User: The target is a bacterial YlxR family protein, or possibly one domain of it.

Target sequence: MAKARRTPVRTCVACRQEAGKGELIRLVRTRDGAVTLDRTGRASGRGAYVHADGACLEVARKKRSIERALRAGMPPELWSEIGA

Starting antibody Fv: VH: EVQLVESGGGLVQPGGSLRLSCAASGFTSGYDFFHWVRQAPGKGLEWVARIWTSKGGTRYADSVKGRFTISADTSKNTAYLQMNSLRAEDTAVYYCSRADLLKNNILDVWGQGTLVTVSS VL: DIQMTQSPSSLSASVGDRVTITCRASQDISHYLAWYQQKPGKAPKLLIYSATTLQSGVPSRFSGSRSGTDFTLTISSLQPEDFATYYCQQRYSRPWTFGQGTKVEIK

A model of the two together, with the target as the first chain:
Amino acid sequence: MAKARRTPVRTCVACRQEAGKGELIRLVRTRDGAVTLDRTGRASGRGAYVHADGACLEVARKKRSIERALRAGMPPELWSEIGA
Amino acid sequence: EVQLVESGGGLVQPGGSLRLSCAASGFTSGYDFFHWVRQAPGKGLEWVARIWTSKGGTRYADSVKGRFTISADTSKNTAYLQMNSLRAEDTAVYYCSRADLLKNNILDVWGQGTLVTVSS
Amino acid sequence: DIQMTQSPSSLSASVGDRVTITCRASQDISHYLAWYQQKPGKAPKLLIYSATTLQSGVPSRFSGSRSGTDFTLTISSLQPEDFATYYCQQRYSRPWTFGQGTKVEIK
Repeated sequence: MAKARRTPVRTCVACRQEAGKGELIRLVRTRDGAVTLDRTGRASGRGAYVHADGACLEVARKKRSIERALRAGMPPELWSEIGA
Repeated sequence: EVQLVESGGGLVQPGGSLRLSCAASGFTSGYDFFHWVRQAPGKGLEWVARIWTSKGGTRYADSVKGRFTISADTSKNTAYLQMNSLRAEDTAVYYCSRADLLKNNILDVWGQGTLVTVSS
Repeated sequence: DIQMTQSPSSLSASVGDRVTITCRASQDISHYLAWYQQKPGKAPKLLIYSATTLQSGVPSRFSGSRSGTDFTLTISSLQPEDFATYYCQQRYSRPWTFGQGTKVEIK
């Protein structure tokens, strides 16, 4: 029997296309207003999703897509760590 | 201290199947990826597939789509490459590699490779 | 697909020489470019990522630069252990393609 994997669908804030969550980075705003990476996908709070490739990361940085979605600033070190 | 060890390579006839394994130690992030990259004898590197270990999302090169399936068992820290309908051009050393999204998705850890030979 | 074209395909140089390898992308990939070194019989090793950032543990004689869609790996003073094949790879758009490689031989 072929294994079927089901991943909930989310929209990338950069390209505005739907993708499975297994293809997207999740960033969340903490209650202190900081943006952090949600490594488990289970962190509480508003999330923003972006494709894990340079094209979408570049658009998100240029257009401030994560900041608009979360109404919070991206820490400079987080951009640096993900190579944007 | 991530280490990757590939196994399962061998000689197989065209049209046959083979399953490769990549055993890992030290994966700790929800943004870790296993990749398979192959290198035909005397040729360059060709990316084959990747899986996002914690979320299960997969991607394939067009040259293998529909024939190869990447999977992972996170309880064993192991990724697999099921290769079906093998062709002579699939002959290569197959490397398993790890990428961390937070390190620019670079392939910073590689296994030693396992040789797959597809020949009559 | 984004094609990555390396030049030269091979070169010979003496210990101490400055060596330059070029990788050209078929479209803009911003800075999403990595360089790898592969010695015979060994797996590739990451040298540089994000076009210019040196990987930890890599000697400072290696450097990377970018001008538009042209990327350069430079070895400022070639050492005997630098005999290898060098590959670039773009991580901008799937599929994440490699250049065809540049073989560096030491005279």

Where is the site?

Advisor: It spans the target's K21–R26, L37–R39, H51–E58 and C-terminal tail. Antibody residues here are marked heavy or light and numbered sequentially along each chain; unmarked residues are the target's. All structures and binding changes are computed, and none has been checked by measurement.

User: What does heavy G57→D + light Y92→Q do?

Advisor: Heavy G57 grazes G22, while light Y92, in CDR-L3, rests on G54 and A55 and hydrogen-bonds to both, backbone to backbone. The mutant shows a large predicted loss. It has no reliable pose, and either edit could be responsible, so the starting antibody remains the working design.

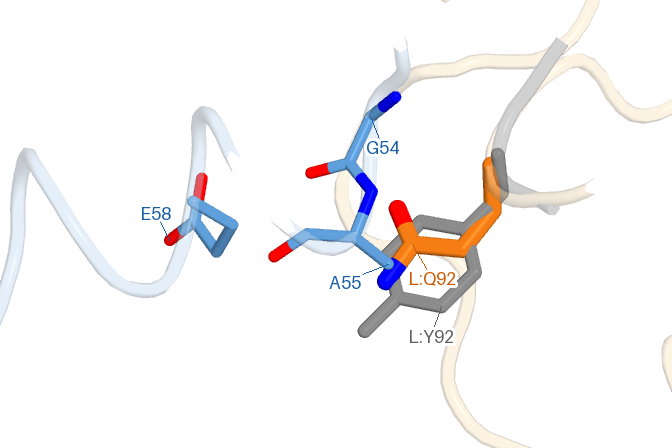
Light Y92→Q near G54, A55 and E58, with the old side chain gray, the new one orange and target residues blue. Dashes in these pictures mark polar contacts in a single prediction; some don't hold up in repeat predictions, and the text doesn't count them.

User: And heavy Y31→F + heavy N104→Y?

Advisor: Heavy Y31, in CDR-H1, lies against L37, D38 and R39 and hydrogen-bonds to D38's backbone. Heavy N104, in CDR-H3, touches G83. Predicted binding is essentially unchanged, so neither edit is kept. Heavy F31 makes no lasting contact and heavy Y104 only brushes I82, suggesting the original contacts are dispensable.

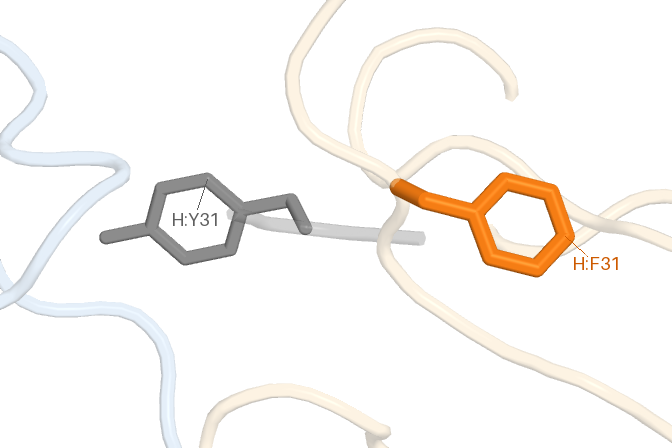
Heavy Y31→F, with the old binder laid onto the new pose and no target residue close enough to draw.

User: What about light Y32→V?

Advisor: This CDR-L1 tyrosine lies against G54, E58 and A84. Predicted binding is sharply reduced, and the model finds no dependable pose. A small, branched valine probably cannot cover the surface that the ring spans.

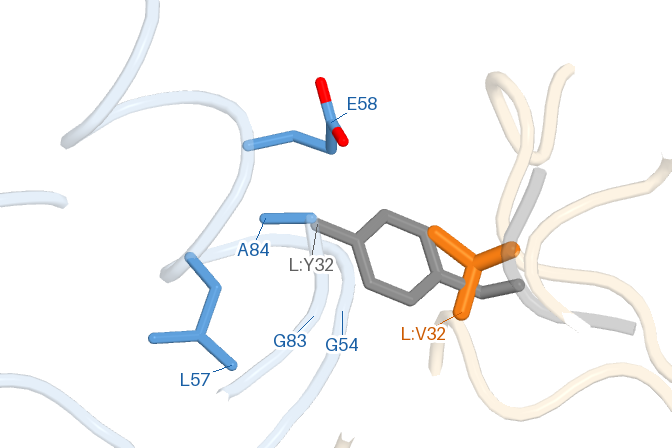
Light Y32→V beside G54, E58 and A84.

User: Heavy N104→Y + light Y32→N?

Advisor: The old residues touch G83 and the G54, E58 and A84 patch, respectively. The pair brings a large predicted loss, with no trustworthy pose. Heavy Y104 is tolerated in an earlier mutant, so the missing light-chain ring is the likelier cause.

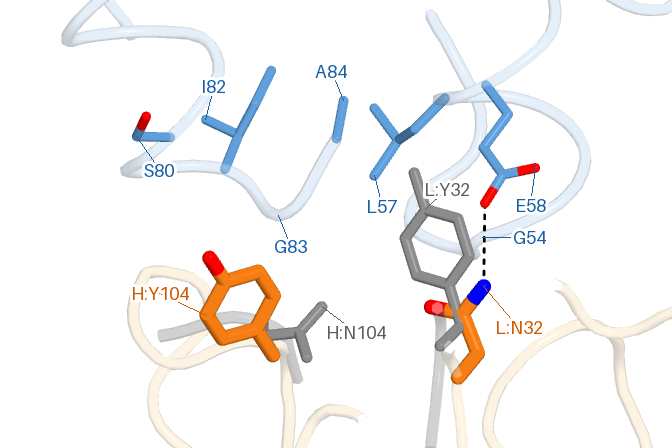
Light Y32→N and heavy N104→Y with G54, E58, G83 and A84.

User: How does heavy Y31→W + light Y92→K fare?

Advisor: These tyrosines contact L37–R39 and G54–A55, respectively. Predicted binding is reduced, and the pose is uncertain. Flexible, charged lysine may cover the helix poorly, though the bulkier tryptophan could also contribute.

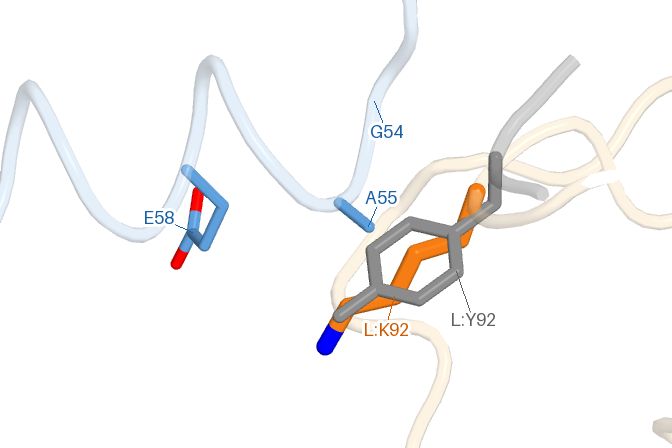
Light Y92→K near G54, A55 and E58.

User: Next, heavy G57→Y + heavy L102→R?

Advisor: Heavy G57, in CDR-H2, skims G22, and heavy L102, in CDR-H3, leans on L37. Predicted binding stays about level, so neither is adopted. Heavy Y57 reaches T7, K21 and G22. Heavy R102 meets L37, R39 and E81 and forms a backbone hydrogen bond with I82. Heavy D100 gains a salt bridge to R39, but heavy W52 loses E23. Repulsion between heavy R102 and R39 may offset the added contacts.

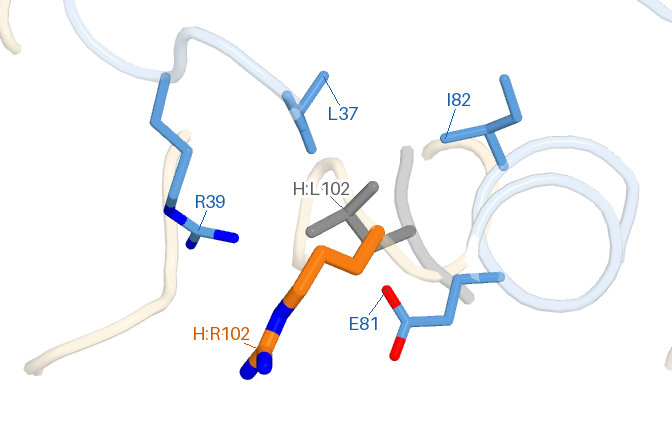
Heavy L102→R among L37, R39, E81 and I82.

User: What does heavy N105→R change?

Advisor: This CDR-H3 asparagine just grazes A52. There is no appreciable predicted gain or loss, and the working design stands. The arginine finds no stable partner, so the position seems peripheral. The salt bridge from heavy D100 to R39 reappears without evident benefit.

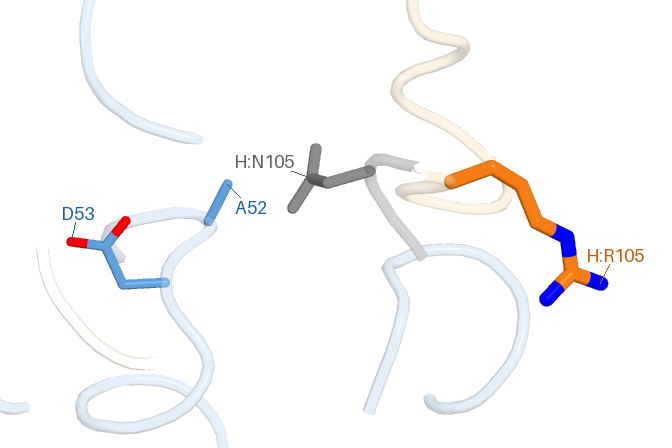
Heavy N105→R near A52 and D53.

User: And heavy L102→I + light Y32→V?

Advisor: The leucine contacts L37, and the tyrosine covers G54, E58 and A84. Predicted binding is greatly reduced, with no settled pose. Light Y32→V does that alone, so this says little about isoleucine.

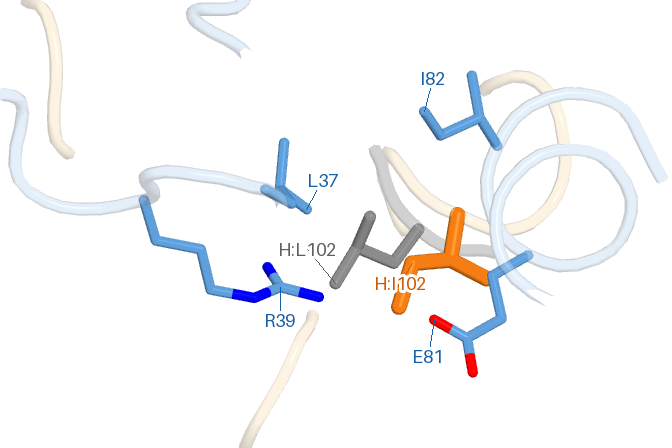
Heavy L102→I with L37, R39, E81 and I82.

User: What happens with light Y92→T?

Advisor: The tyrosine sits over G54 and A55, bonded to their backbone. A large predicted loss follows, and the mutant cannot be placed reliably. Threonine has the same backbone groups, so the side chain evidently matters. Glycine and alanine leave a flat helix surface that probably suits a ring.

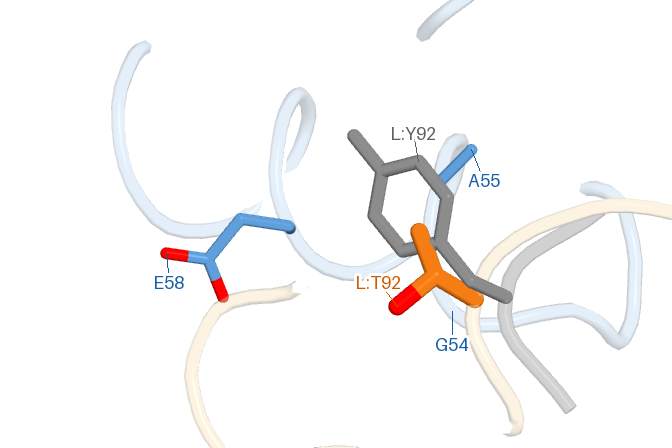
Light Y92→T near G54, A55 and E58.

User: Heavy N105→T + light Y32→P?

Advisor: Heavy N105 hardly reaches A52, whereas light Y32 spans G54, E58 and A84. The predicted loss is large, and no convincing pose emerges. Proline removes the aromatic ring and may distort the loop, making it the likelier cause, though neither edit is isolated.

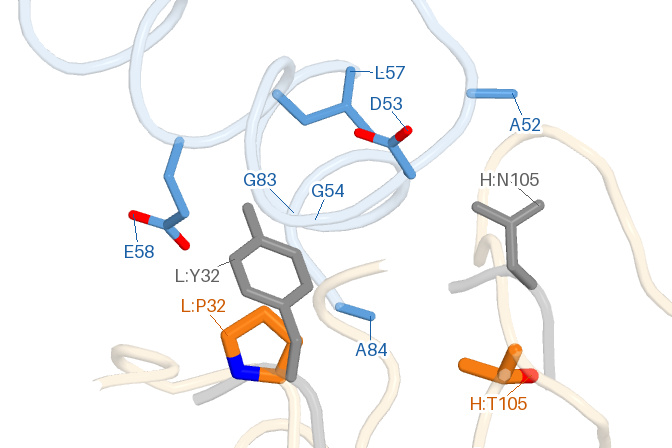
Light Y32→P and heavy N105→T with A52, G54, E58 and A84.

User: How about heavy G56→W + light Y32→L?

Advisor: Heavy G56, in CDR-H2, has no regular target contact, while light Y32 bridges the G54–E58 helix and A84. Predicted binding is reduced, with the pose unresolved. Hydrophobic bulk may be no substitute for tyrosine, although the tryptophan could also disturb its own loop.

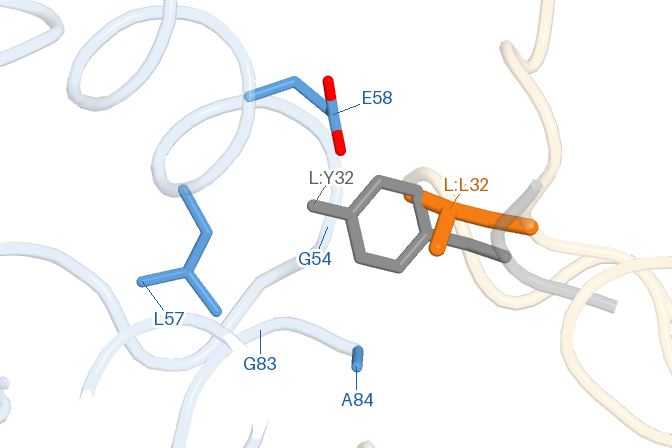
Light Y32→L beside G54, E58 and A84.

User: And light Y92→F?

Advisor: The tyrosine covers G54 and A55 and bonds to their backbone. This edit gives a large predicted gain and becomes the working design. Phenylalanine keeps those contacts. Elsewhere, heavy G30 gains a backbone hydrogen bond to R39, heavy D100 a salt bridge to R39, and heavy L101 contact with L37. Shedding the hydroxyl may let the Fv seat better, but the local contacts do not explain so large a change.

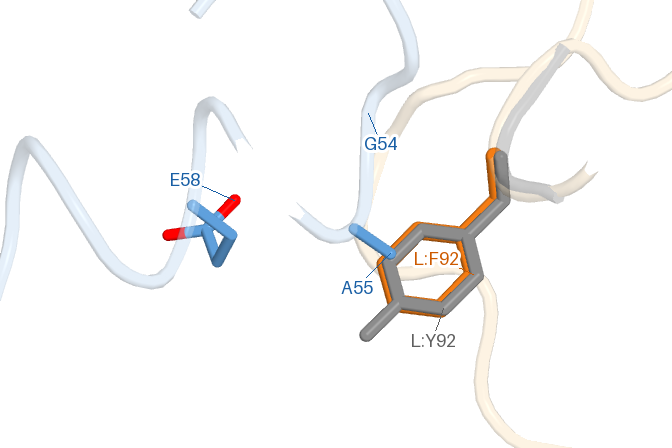
Light Y92→F near G54, A55 and E58.

User: From there, what does heavy N104→Y + light F92→Y do?

Advisor: Heavy N104 now touches G83 and shares a backbone hydrogen bond with E81, and light F92 covers G54 and A55. Predicted binding is strongly reduced, so both edits are dropped. Heavy Y104 contacts A52, D53, L57 and G83 and bonds to D53's backbone, while light Y92 also reaches E58. However, hydrogen bonds from heavy G30 to R39 and light H31 to G83 vanish. Undoing the phenylalanine edit probably explains much of the loss.

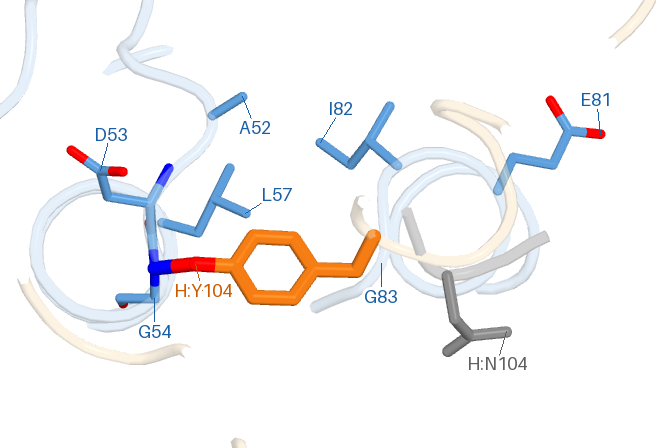
Heavy N104→Y with A52, D53, L57 and G83.

User: What about heavy L102→S + light R91→A?

Advisor: Heavy L102 lies against L37 and R39, and light R91, in CDR-L3, makes a backbone hydrogen bond with G54. Predicted binding is improved, and both edits join the working design. Heavy S102 touches E81, while light A91 only skims G54. Heavy R50 now bonds to A52's backbone, heavy W52 reaches A52, and heavy G57 pairs with G22's backbone. The R39 links from heavy G30 and heavy D100 disappear, as does heavy N104's bond to E81. Smaller side chains may let the heavy chain settle toward G22 and A52, but neither edit can be credited alone.

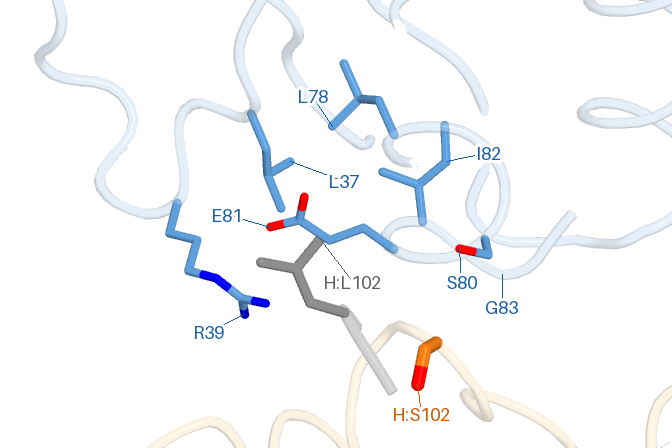
Heavy L102→S with L37, R39 and E81.

User: And heavy S102→L + light F92→Y?

Advisor: The serine touches E81, and the phenylalanine covers G54 and A55. The result is a predicted loss, so the working design holds. Heavy L102 only brushes S80, E81 and G83, while light Y92 keeps the ring's contacts. This fits the earlier preference for phenylalanine, though leucine's share is unknown.

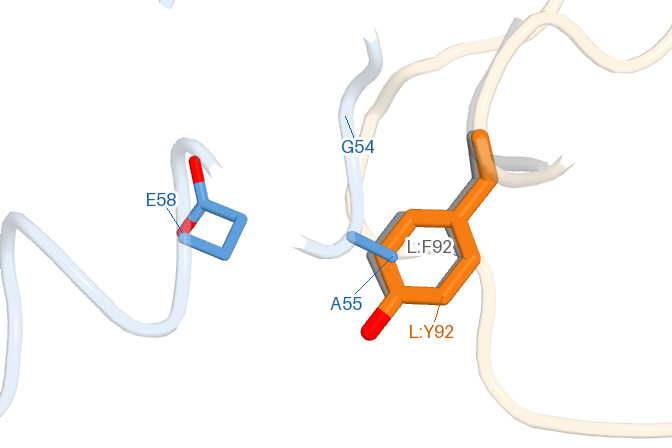
Light F92→Y near G54, A55 and E58.

User: Which design comes out best?

Advisor: The one carrying heavy L102→S + light R91→A + light Y92→F, with a confidently modelled interface and a large predicted gain over the start.

Final sequence: VH: EVQLVESGGGLVQPGGSLRLSCAASGFTSGYDFFHWVRQAPGKGLEWVARIWTSKGGTRYADSVKGRFTISADTSKNTAYLQMNSLRAEDTAVYYCSRADLSKNNILDVWGQGTLVTVSS VL: DIQMTQSPSSLSASVGDRVTITCRASQDISHYLAWYQQKPGKAPKLLIYSATTLQSGVPSRFSGSRSGTDFTLTISSLQPEDFATYYCQQAFSRPWTFGQGTKVEIK

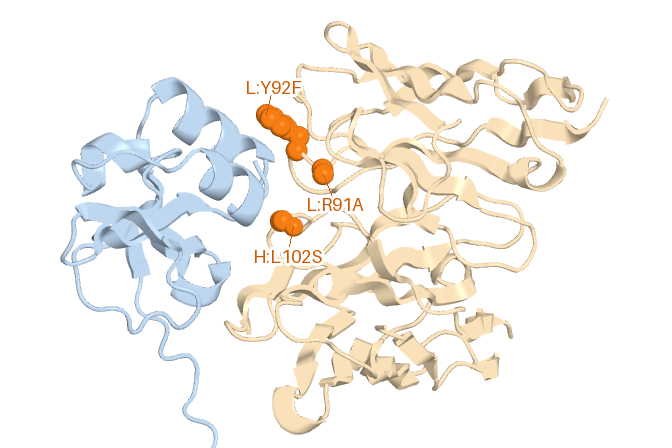
The whole final complex, with the target pale blue, the binder pale orange and side chains that differ from the start as orange spheres.

User: So what does this target want from a binder?

Advisor: The predictions favor two aromatic rings against the G54–E58 helix: phenylalanine at light 92, over G54 and A55, and tyrosine at light 32, which in the final model also hydrogen-bonds to E58. They favor small residues at heavy 102 and light 91, at least together.

The final model also places hydrophobic heavy W52 and heavy L101 against I25, with salt bridges from heavy D32 to R39 and heavy R59 to E23, though no edit tests these positions.

The predictions argue against non-aromatic residues at light 32 or light 92, and against restoring the hydroxyl at light 92. Larger side chains at heavy 57, heavy 102 or heavy 104 add contacts in some mutants, yet none of those mutants brings a predicted gain.